The target is the Knr4/Smi1-like domain-containing protein from Acinetobacter sp. VT 511.

Target sequence: MGEGCTPETQQSIEDFEQKHNVKLPAAYRALLLEFGACNFGDPALYSVKELSWAYPDFLEVYREYEKEYELPADLQPFPIGGFGEGSMAILDQNSGKVLMLIHDAGETPLREIAVDFNELMTMLAESAIWVQEQMN

Starting nanobody binder, numbered sequentially rather than by an antibody scheme: QVQLQESGGGLVQPGGSLRLSCAASGFTVSRYFMRWYRQAPGEEREFVAFIRALSRTTNYADSVKGRFTISRDNGKNTLYLQMNSLKPEDTAVYFCVASTFSSPPSWGQGTQVTVSS

In silico complex, binder last:
Amino acid sequence: MGEGCTPETQQSIEDFEQKHNVKLPAAYRALLLEFGACNFGDPALYSVKELSWAYPDFLEVYREYEKEYELPADLQPFPIGGFGEGSMAILDQNSGKVLMLIHDAGETPLREIAVDFNELMTMLAESAIWVQEQMN
Amino acid sequence: QVQLQESGGGLVQPGGSLRLSCAASGFTVSRYFMRWYRQAPGEEREFVAFIRALSRTTNYADSVKGRFTISRDNGKNTLYLQMNSLKPEDTAVYFCVASTFSSPPSWGQGTQVTVSS
């Protein structure tokens, strides 16, 4: 826990973006370039390696969610991480909000968890400090 | 540890039926995305069927729609694939696959289905 971080290279990000014909959200891209996924909390952000399996899975499952739920029409989701219980953190590129895409949802498939990417990072940093204090 | 064990494959005549089972351990099948894939010799793995966690929602490849039914039995922690009106083109190794958004998919070892007269 709290292990060292390995920044992504610009090339690794560009290779992923070209393969999938997408662009990573700017704040998430910047974090990956500067620090890498650097995970200590929940959700754990995806590295580029993890996106290689997570992004195709997201596309397939999200399409089924669109059939089952009345999702906001202007939602432009990008997967940024996974929760330990199996749900996904997505960044809505239209609103800037971070949402939880609930993997075993009943009636409510989405829950707002942060107003933007920076708030999510603050919450993760605060959670990491709390955990460290409990282990002392 | 997610573990998947397929069974129920075999040799069947065209027009026949088989039911495949996938016994799961280390997780609860109702809490996972569950899929069936198949692979014929020399071919890539092909999506067959999907059932969403905690939902009635299912999806099927066009080639099996109306003939195959994916289901689960939560009491036995087991996923099923009911295969009716089988055709020679359904001959393949069938794989059970489990995933959530937090880890790579877990694959079973597969069970052989052969449709031949």

All structures and binding outcomes here are predictions, with no measurements behind them.

Problem: In the binder's CDR3 loop, Thr100 rests against target Gly86 and His103. Is Thr100Ile good or bad for predicted binding?

Solution: Good, and this variant becomes the baseline. Isoleucine meets the same partners, perhaps covering them better with its larger nonpolar surface. Binder Ser99 gains a hydrogen bond to target Asp57 and binder Pro105 meets target Trp53, while binder Ala53 leaves target Asp104.

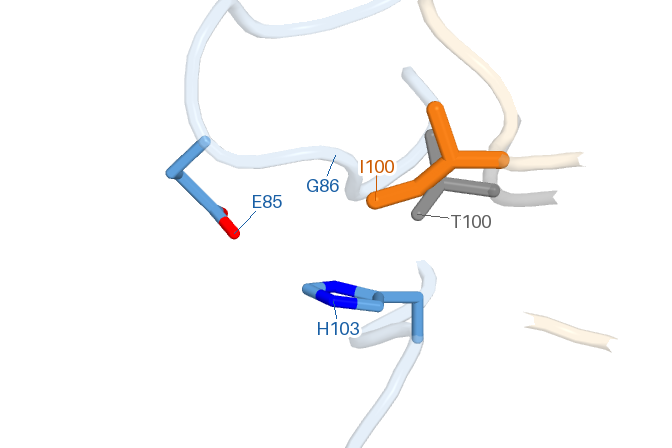
Thr100Ile, with the old side chain gray, the new one orange, and target Glu85, Gly86 and His103 blue. Throughout, dashed lines are the polar contacts of just the one model drawn; the text goes by what most predictions agree on, which may be fewer bonds.

Problem: In CDR1, Phe33 lies against target Val61 and His103. Would Phe33Glu make the modelled binding better or worse?

Solution: Far worse, with no reliable placement of the binder. A negative charge probably cannot replace the ring's packing, especially near an acidic helix.

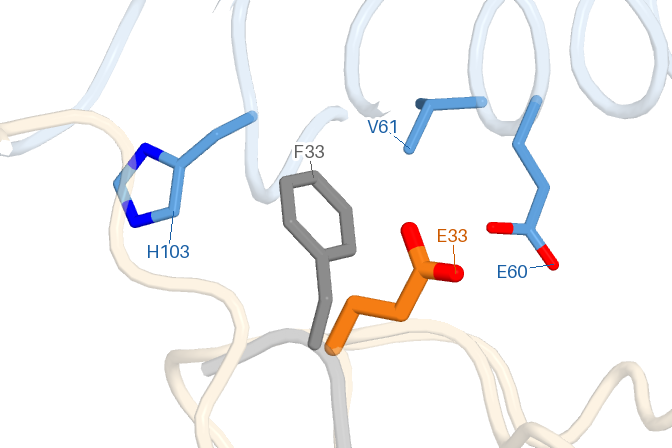
Phe33Glu overlaid on the baseline's pose, with target Glu60, Val61 and His103.

Problem: In CDR3, Phe101 nestles among target Val61, Ser87, Met88, Leu101 and His103, its backbone hydrogen-bonded to Tyr46 and Gly86. Binder Ser103 grazes target Trp53. How would Phe101Ile with Ser103Phe change engagement?

Solution: Predicted engagement weakens greatly, leaving the binding position uncertain. Isoleucine may underfill the ring's site, or the new phenylalanine may crowd its neighbors; this pair cannot tell us which.

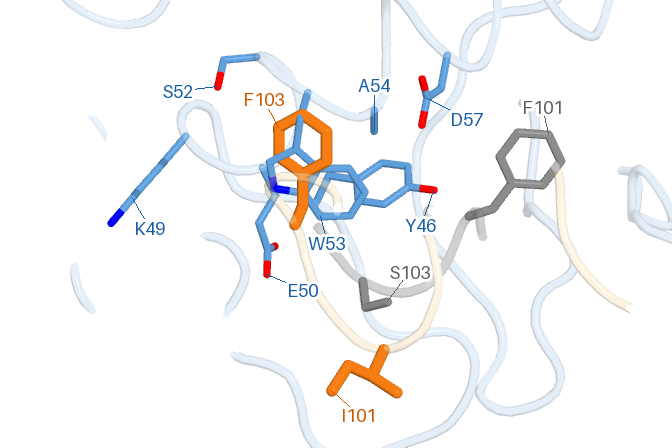
Phe101Ile and Ser103Phe overlaid on the baseline's pose, with target Tyr46, Trp53 and Asp57.

Problem: Take binder Phe101 alone, in that same largely nonpolar site. How is binding affected by Phe101Tyr?

Solution: Very negatively in the prediction, which yields no trustworthy complex. Tyrosine adds only a hydroxyl, suggesting that the site has little tolerance for extra length or polarity.

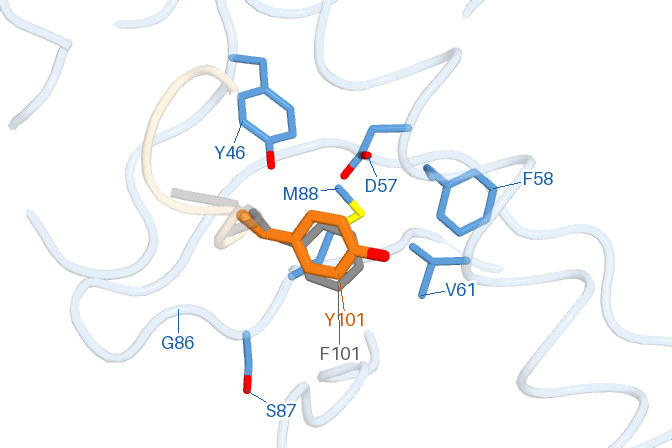
Phe101Tyr among target Tyr46, Asp57, Phe58, Val61 and Met88.

Problem: Further along CDR3, Pro104 sits against target Trp53. Is Pro104Tyr good or bad for predicted binding?

Solution: Very bad, and the binder's placement becomes unclear. Proline restricts the backbone, so it may hold a loop shape that tyrosine cannot.

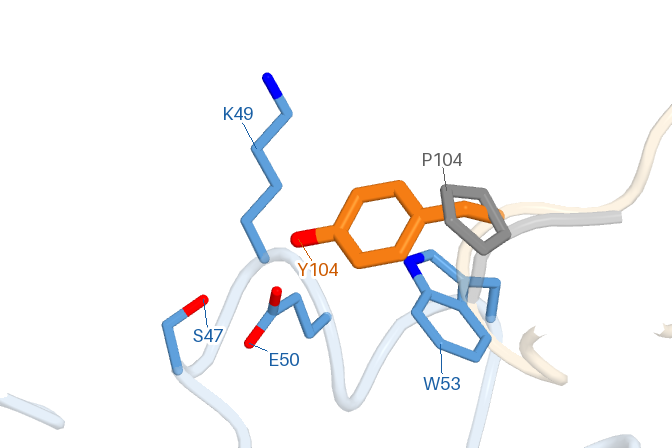
Pro104Tyr overlaid on the baseline's pose, with target Lys49, Glu50 and Trp53.

Problem: In CDR2, Leu54 leans on target Asp104. Would Leu54Phe make the modelled binding better or worse?

Solution: About the same, so leucine stays. Phenylalanine also leans on the aspartate, which presumably offers little to either hydrophobic side chain.

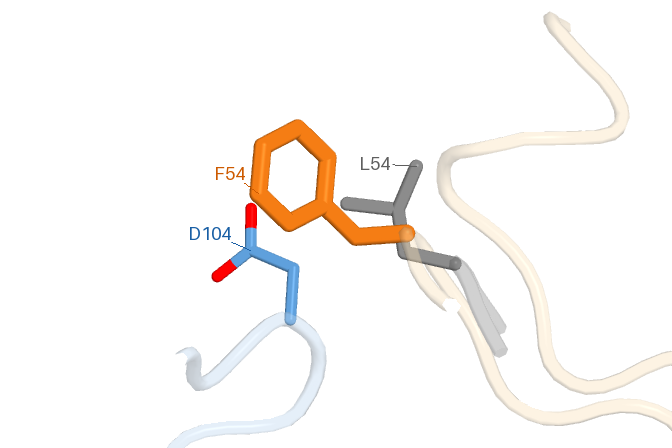
Leu54Phe beside target Asp104.

Problem: Binder Leu54 therefore still meets target Asp104. How would Leu54Gly change engagement?

Solution: Predicted engagement strengthens greatly, and this variant becomes the baseline. Glycine hardly reaches the aspartate, but binder Ala53 regains its contact there. Shedding bulk beside a charged group, or freeing the backbone, may let the loop settle closer.

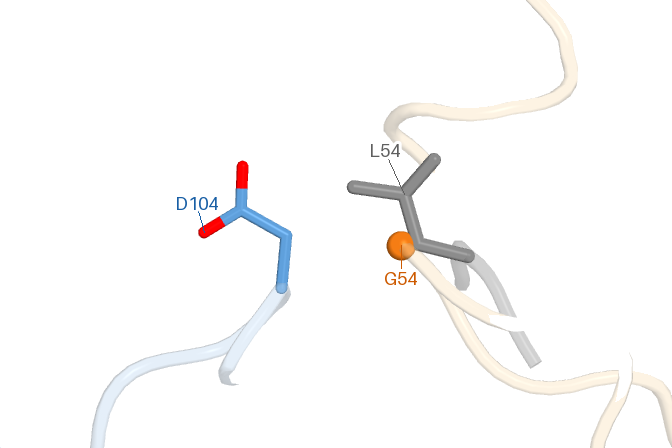
Leu54Gly beside target Asp104.

Problem: In CDR1, Arg31 hydrogen-bonds through its backbone to target His103. How is binding affected by Arg31Ser?

Solution: Predicted binding hardly changes, and arginine stays. Serine keeps the same bond, which requires no particular side chain and probably explains the tolerance.

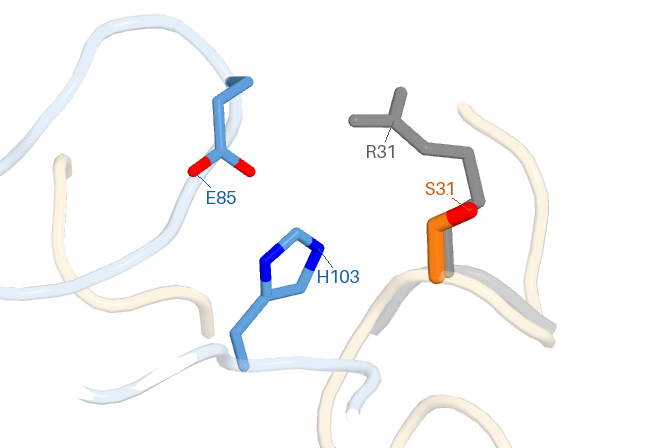
Arg31Ser near target Glu85 and His103.

Problem: Binder Arg35 forms salt bridges with target Asp57 and Glu60, while binder Ser102 skims target Trp53, Gly82, Phe83, Gly84 and Gly86. Is Arg35Lys with Ser102Phe good or bad for predicted binding?

Solution: Bad, so neither is kept. Lysine retains both salt bridges, and phenylalanine presses against target Gly82, Phe83 and Gly84. These contacts do not explain the decline, and neither replacement can be singled out.

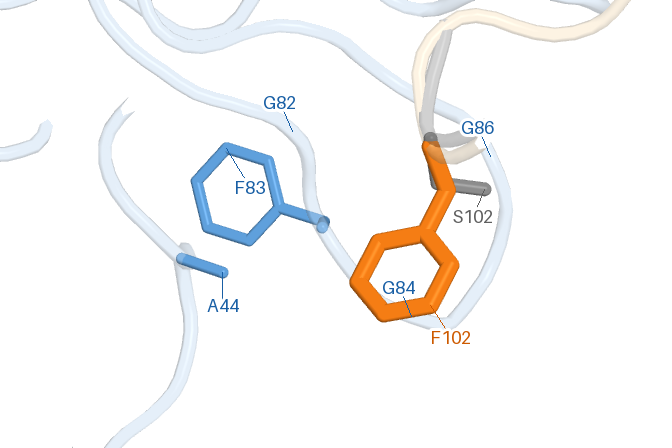
Ser102Phe with target Gly82, Phe83 and Gly84.

Problem: In CDR2, Phe50 rests on target Glu64. Would Phe50Leu make the modelled binding better or worse?

Solution: Worse. Leucine still touches that glutamate, so the cause is not obvious; a broad, flat ring may cover the helix more effectively.

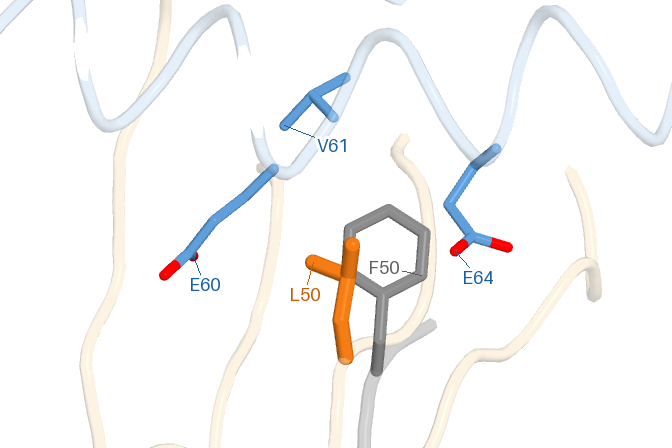
Phe50Leu with target Glu60, Val61 and Glu64.

Problem: Return to binder Pro104, against target Trp53. How would Pro104Leu change engagement?

Solution: Predicted engagement weakens sharply, with no dependable bound arrangement. Leucine fares as tyrosine does, suggesting that proline's compact, rigid shape matters more than hydrophobicity alone.

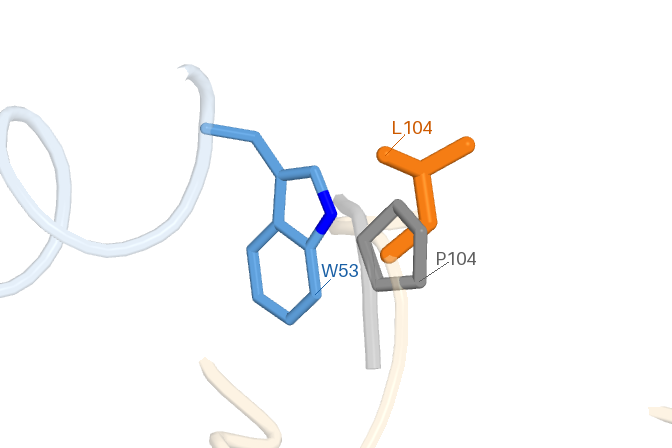
Pro104Leu beside target Trp53.

Problem: Binder Ile100 covers target Gly86 and His103. How is binding affected by Ile100Ser?

Solution: Very negatively, by prediction. The new serine only brushes target Trp53, Asp57 and Gly86, although binder Ser102 gains packing against target Gly82 and a hydrogen bond to the backbone of Phe83. With threonine also trailing isoleucine, position 100 seems to reward nonpolar bulk.

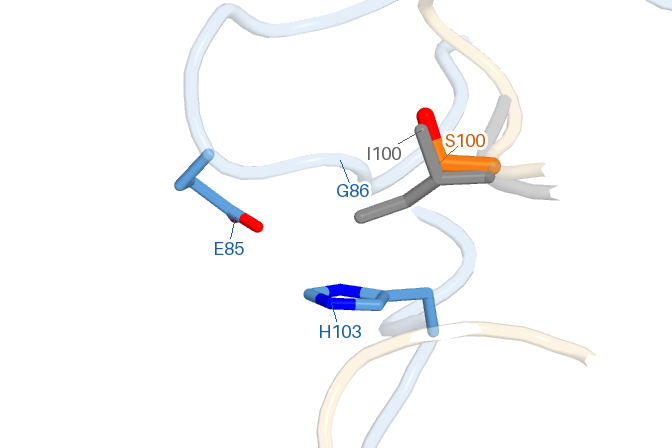
Ile100Ser with target Glu85, Gly86 and His103.

Problem: In CDR2, Asn59 touches and hydrogen-bonds to target Glu64, while binder Pro104 meets target Trp53. Is Asn59Arg with Pro104Trp good or bad for predicted binding?

Solution: Very bad, and no convincing complex emerges. Losing proline could suffice, given the other replacements there, so arginine's own effect remains unknown.

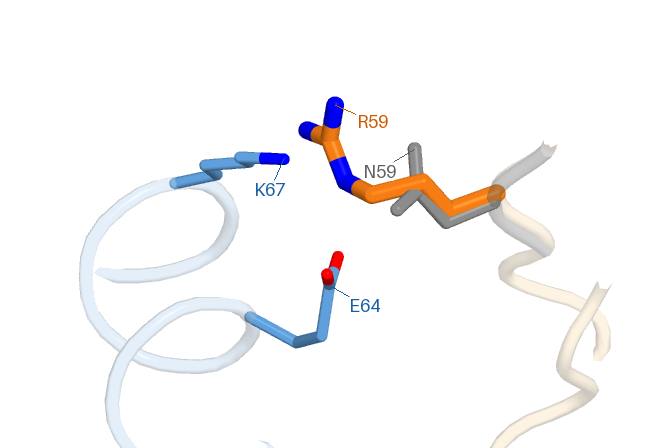
Asn59Arg overlaid on the baseline's pose, with target Glu64 and Lys67.

Problem: Binder Arg31 has its backbone bond to target His103, and Arg56 in CDR2 has no consistent target partner. Would Arg31Asn with Arg56Gly make the modelled binding better or worse?

Solution: Better, and both enter the baseline. Asparagine keeps the backbone bond and adds a side-chain hydrogen bond to the same histidine. Gly56 also lacks a steady partner, and binder Arg52 loses its hydrogen bond to target Tyr65. The added bond, a freer CDR2, or both could account for the gain.

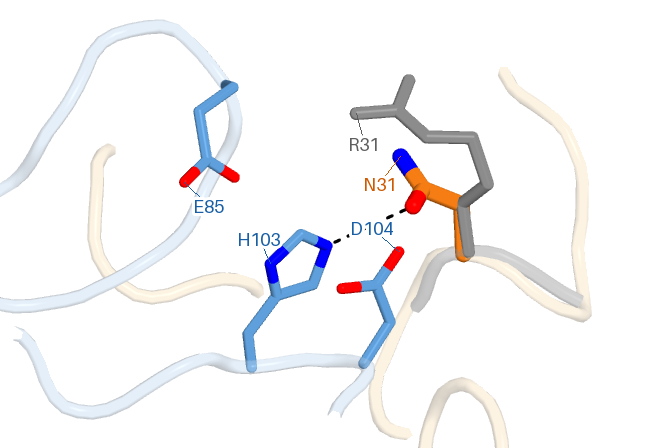
Arg31Asn with target Glu85, His103 and Asp104.

Problem: In CDR1, Arg35 pairs its charge with Asp57 and Glu60 on the target's helix. How would Arg35Asn change engagement?

Solution: Predicted engagement weakens greatly, and the binder cannot be placed with confidence. Asparagine is short and neutral, so the loss of both salt bridges is the likely cause.

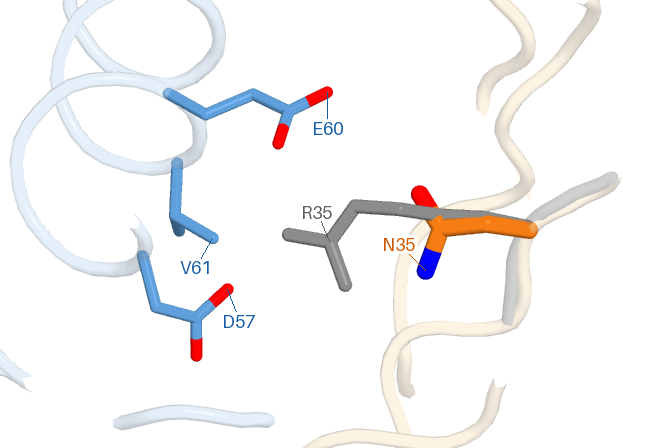
Arg35Asn overlaid on the baseline's pose, with target Asp57, Glu60 and Val61.

Problem: Binder Phe101 occupies its site among target Val61, Gly86, Ser87, Met88, Leu101 and His103, while binder Ser102 lightly touches the stretch around target Phe83. How is binding affected by Phe101Gln with Ser102Gln?

Solution: Very negatively, as modelled. Gln101 keeps the backbone bonds and hydrogen-bonds to target Asp57, but packs only against Met88. Binder Gln102 meets target Gly82 and Phe83, and binder Asn59 gains a hydrogen bond to target Lys67. Lost aromatic packing probably outweighs these additions, though either replacement may contribute.

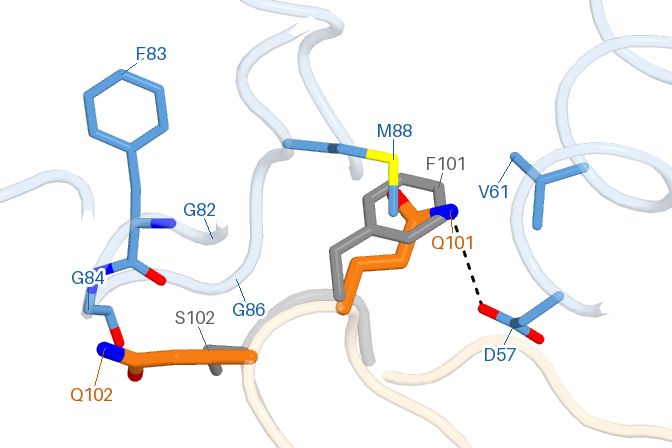
Phe101Gln and Ser102Gln with target Asp57, Gly82, Phe83, Gly86 and Met88.

Problem: Binder Phe33 lies against target Val61 and His103, and Ser99 in CDR3 hydrogen-bonds to target Asp57. Is Phe33Arg with Ser99Met good or bad for predicted binding?

Solution: Very bad. Arginine still meets target Val61 but trades packing on His103 for a bond to its backbone, while methionine touches Asp57 and Val61 without serine's hydrogen bond. Binder Asn31 loses its side-chain bond to target His103, binder Ala53 leaves that histidine, and binder Ser55 loses its bond to target Glu68. Either longer side chain may be displacing the neighboring loops.

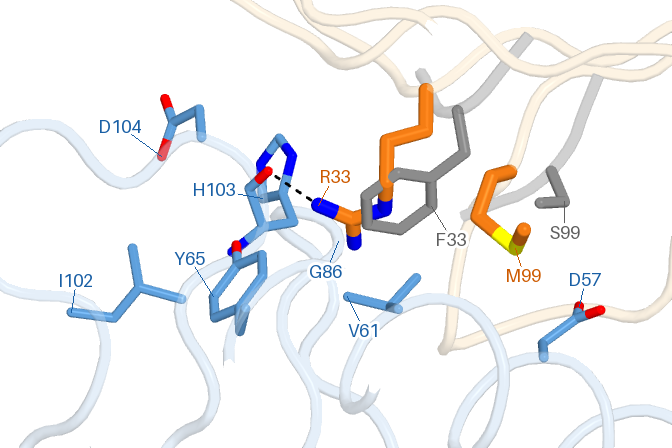
Phe33Arg and Ser99Met with target Asp57, Val61 and His103.

The best design overall carries Arg31Asn, Leu54Gly, Arg56Gly and Thr100Ile. It is predicted to bind far better than the start, through a confidently modelled interface.

Final sequence: QVQLQESGGGLVQPGGSLRLSCAASGFTVSNYFMRWYRQAPGEEREFVAFIRAGSGTTNYADSVKGRFTISRDNGKNTLYLQMNSLKPEDTAVYFCVASIFSSPPSWGQGTQVTVSS

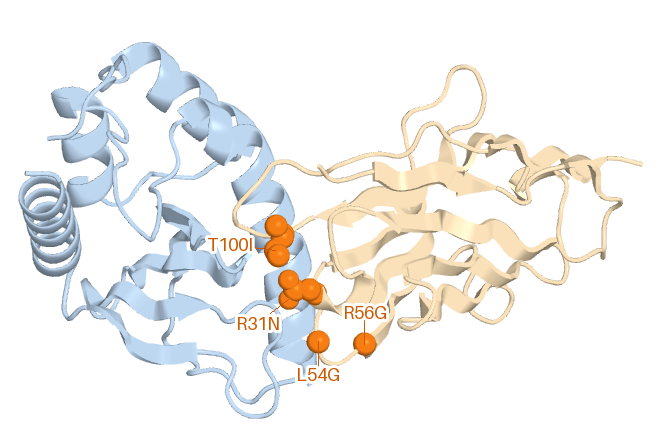
The final complex, with the target pale blue, the binder pale orange, and side chains that differ from the start as orange spheres.

Against this target, the predictions favor a closely fitted, largely nonpolar CDR3 contact: Phe101 among target Val61, Met88 and Leu101, Ile100 over target Gly86 and His103, and Pro104 against target Trp53. They also favor aromatic rings at binder positions 33 and 50, and arginine at 35 facing target Asp57 and Glu60. Binder Arg52, Ser55, Thr57 and Asn59 supply polar contacts to target Glu64 or Glu68, though none is varied alone.

Glycine is preferred to a bulky hydrophobic residue at binder position 54, and Asn31 with Gly56 is favored as a pair. The predictions argue against charge at 33, a short neutral residue at 35, a small polar one at 100, and every replacement tried at 101 or 104.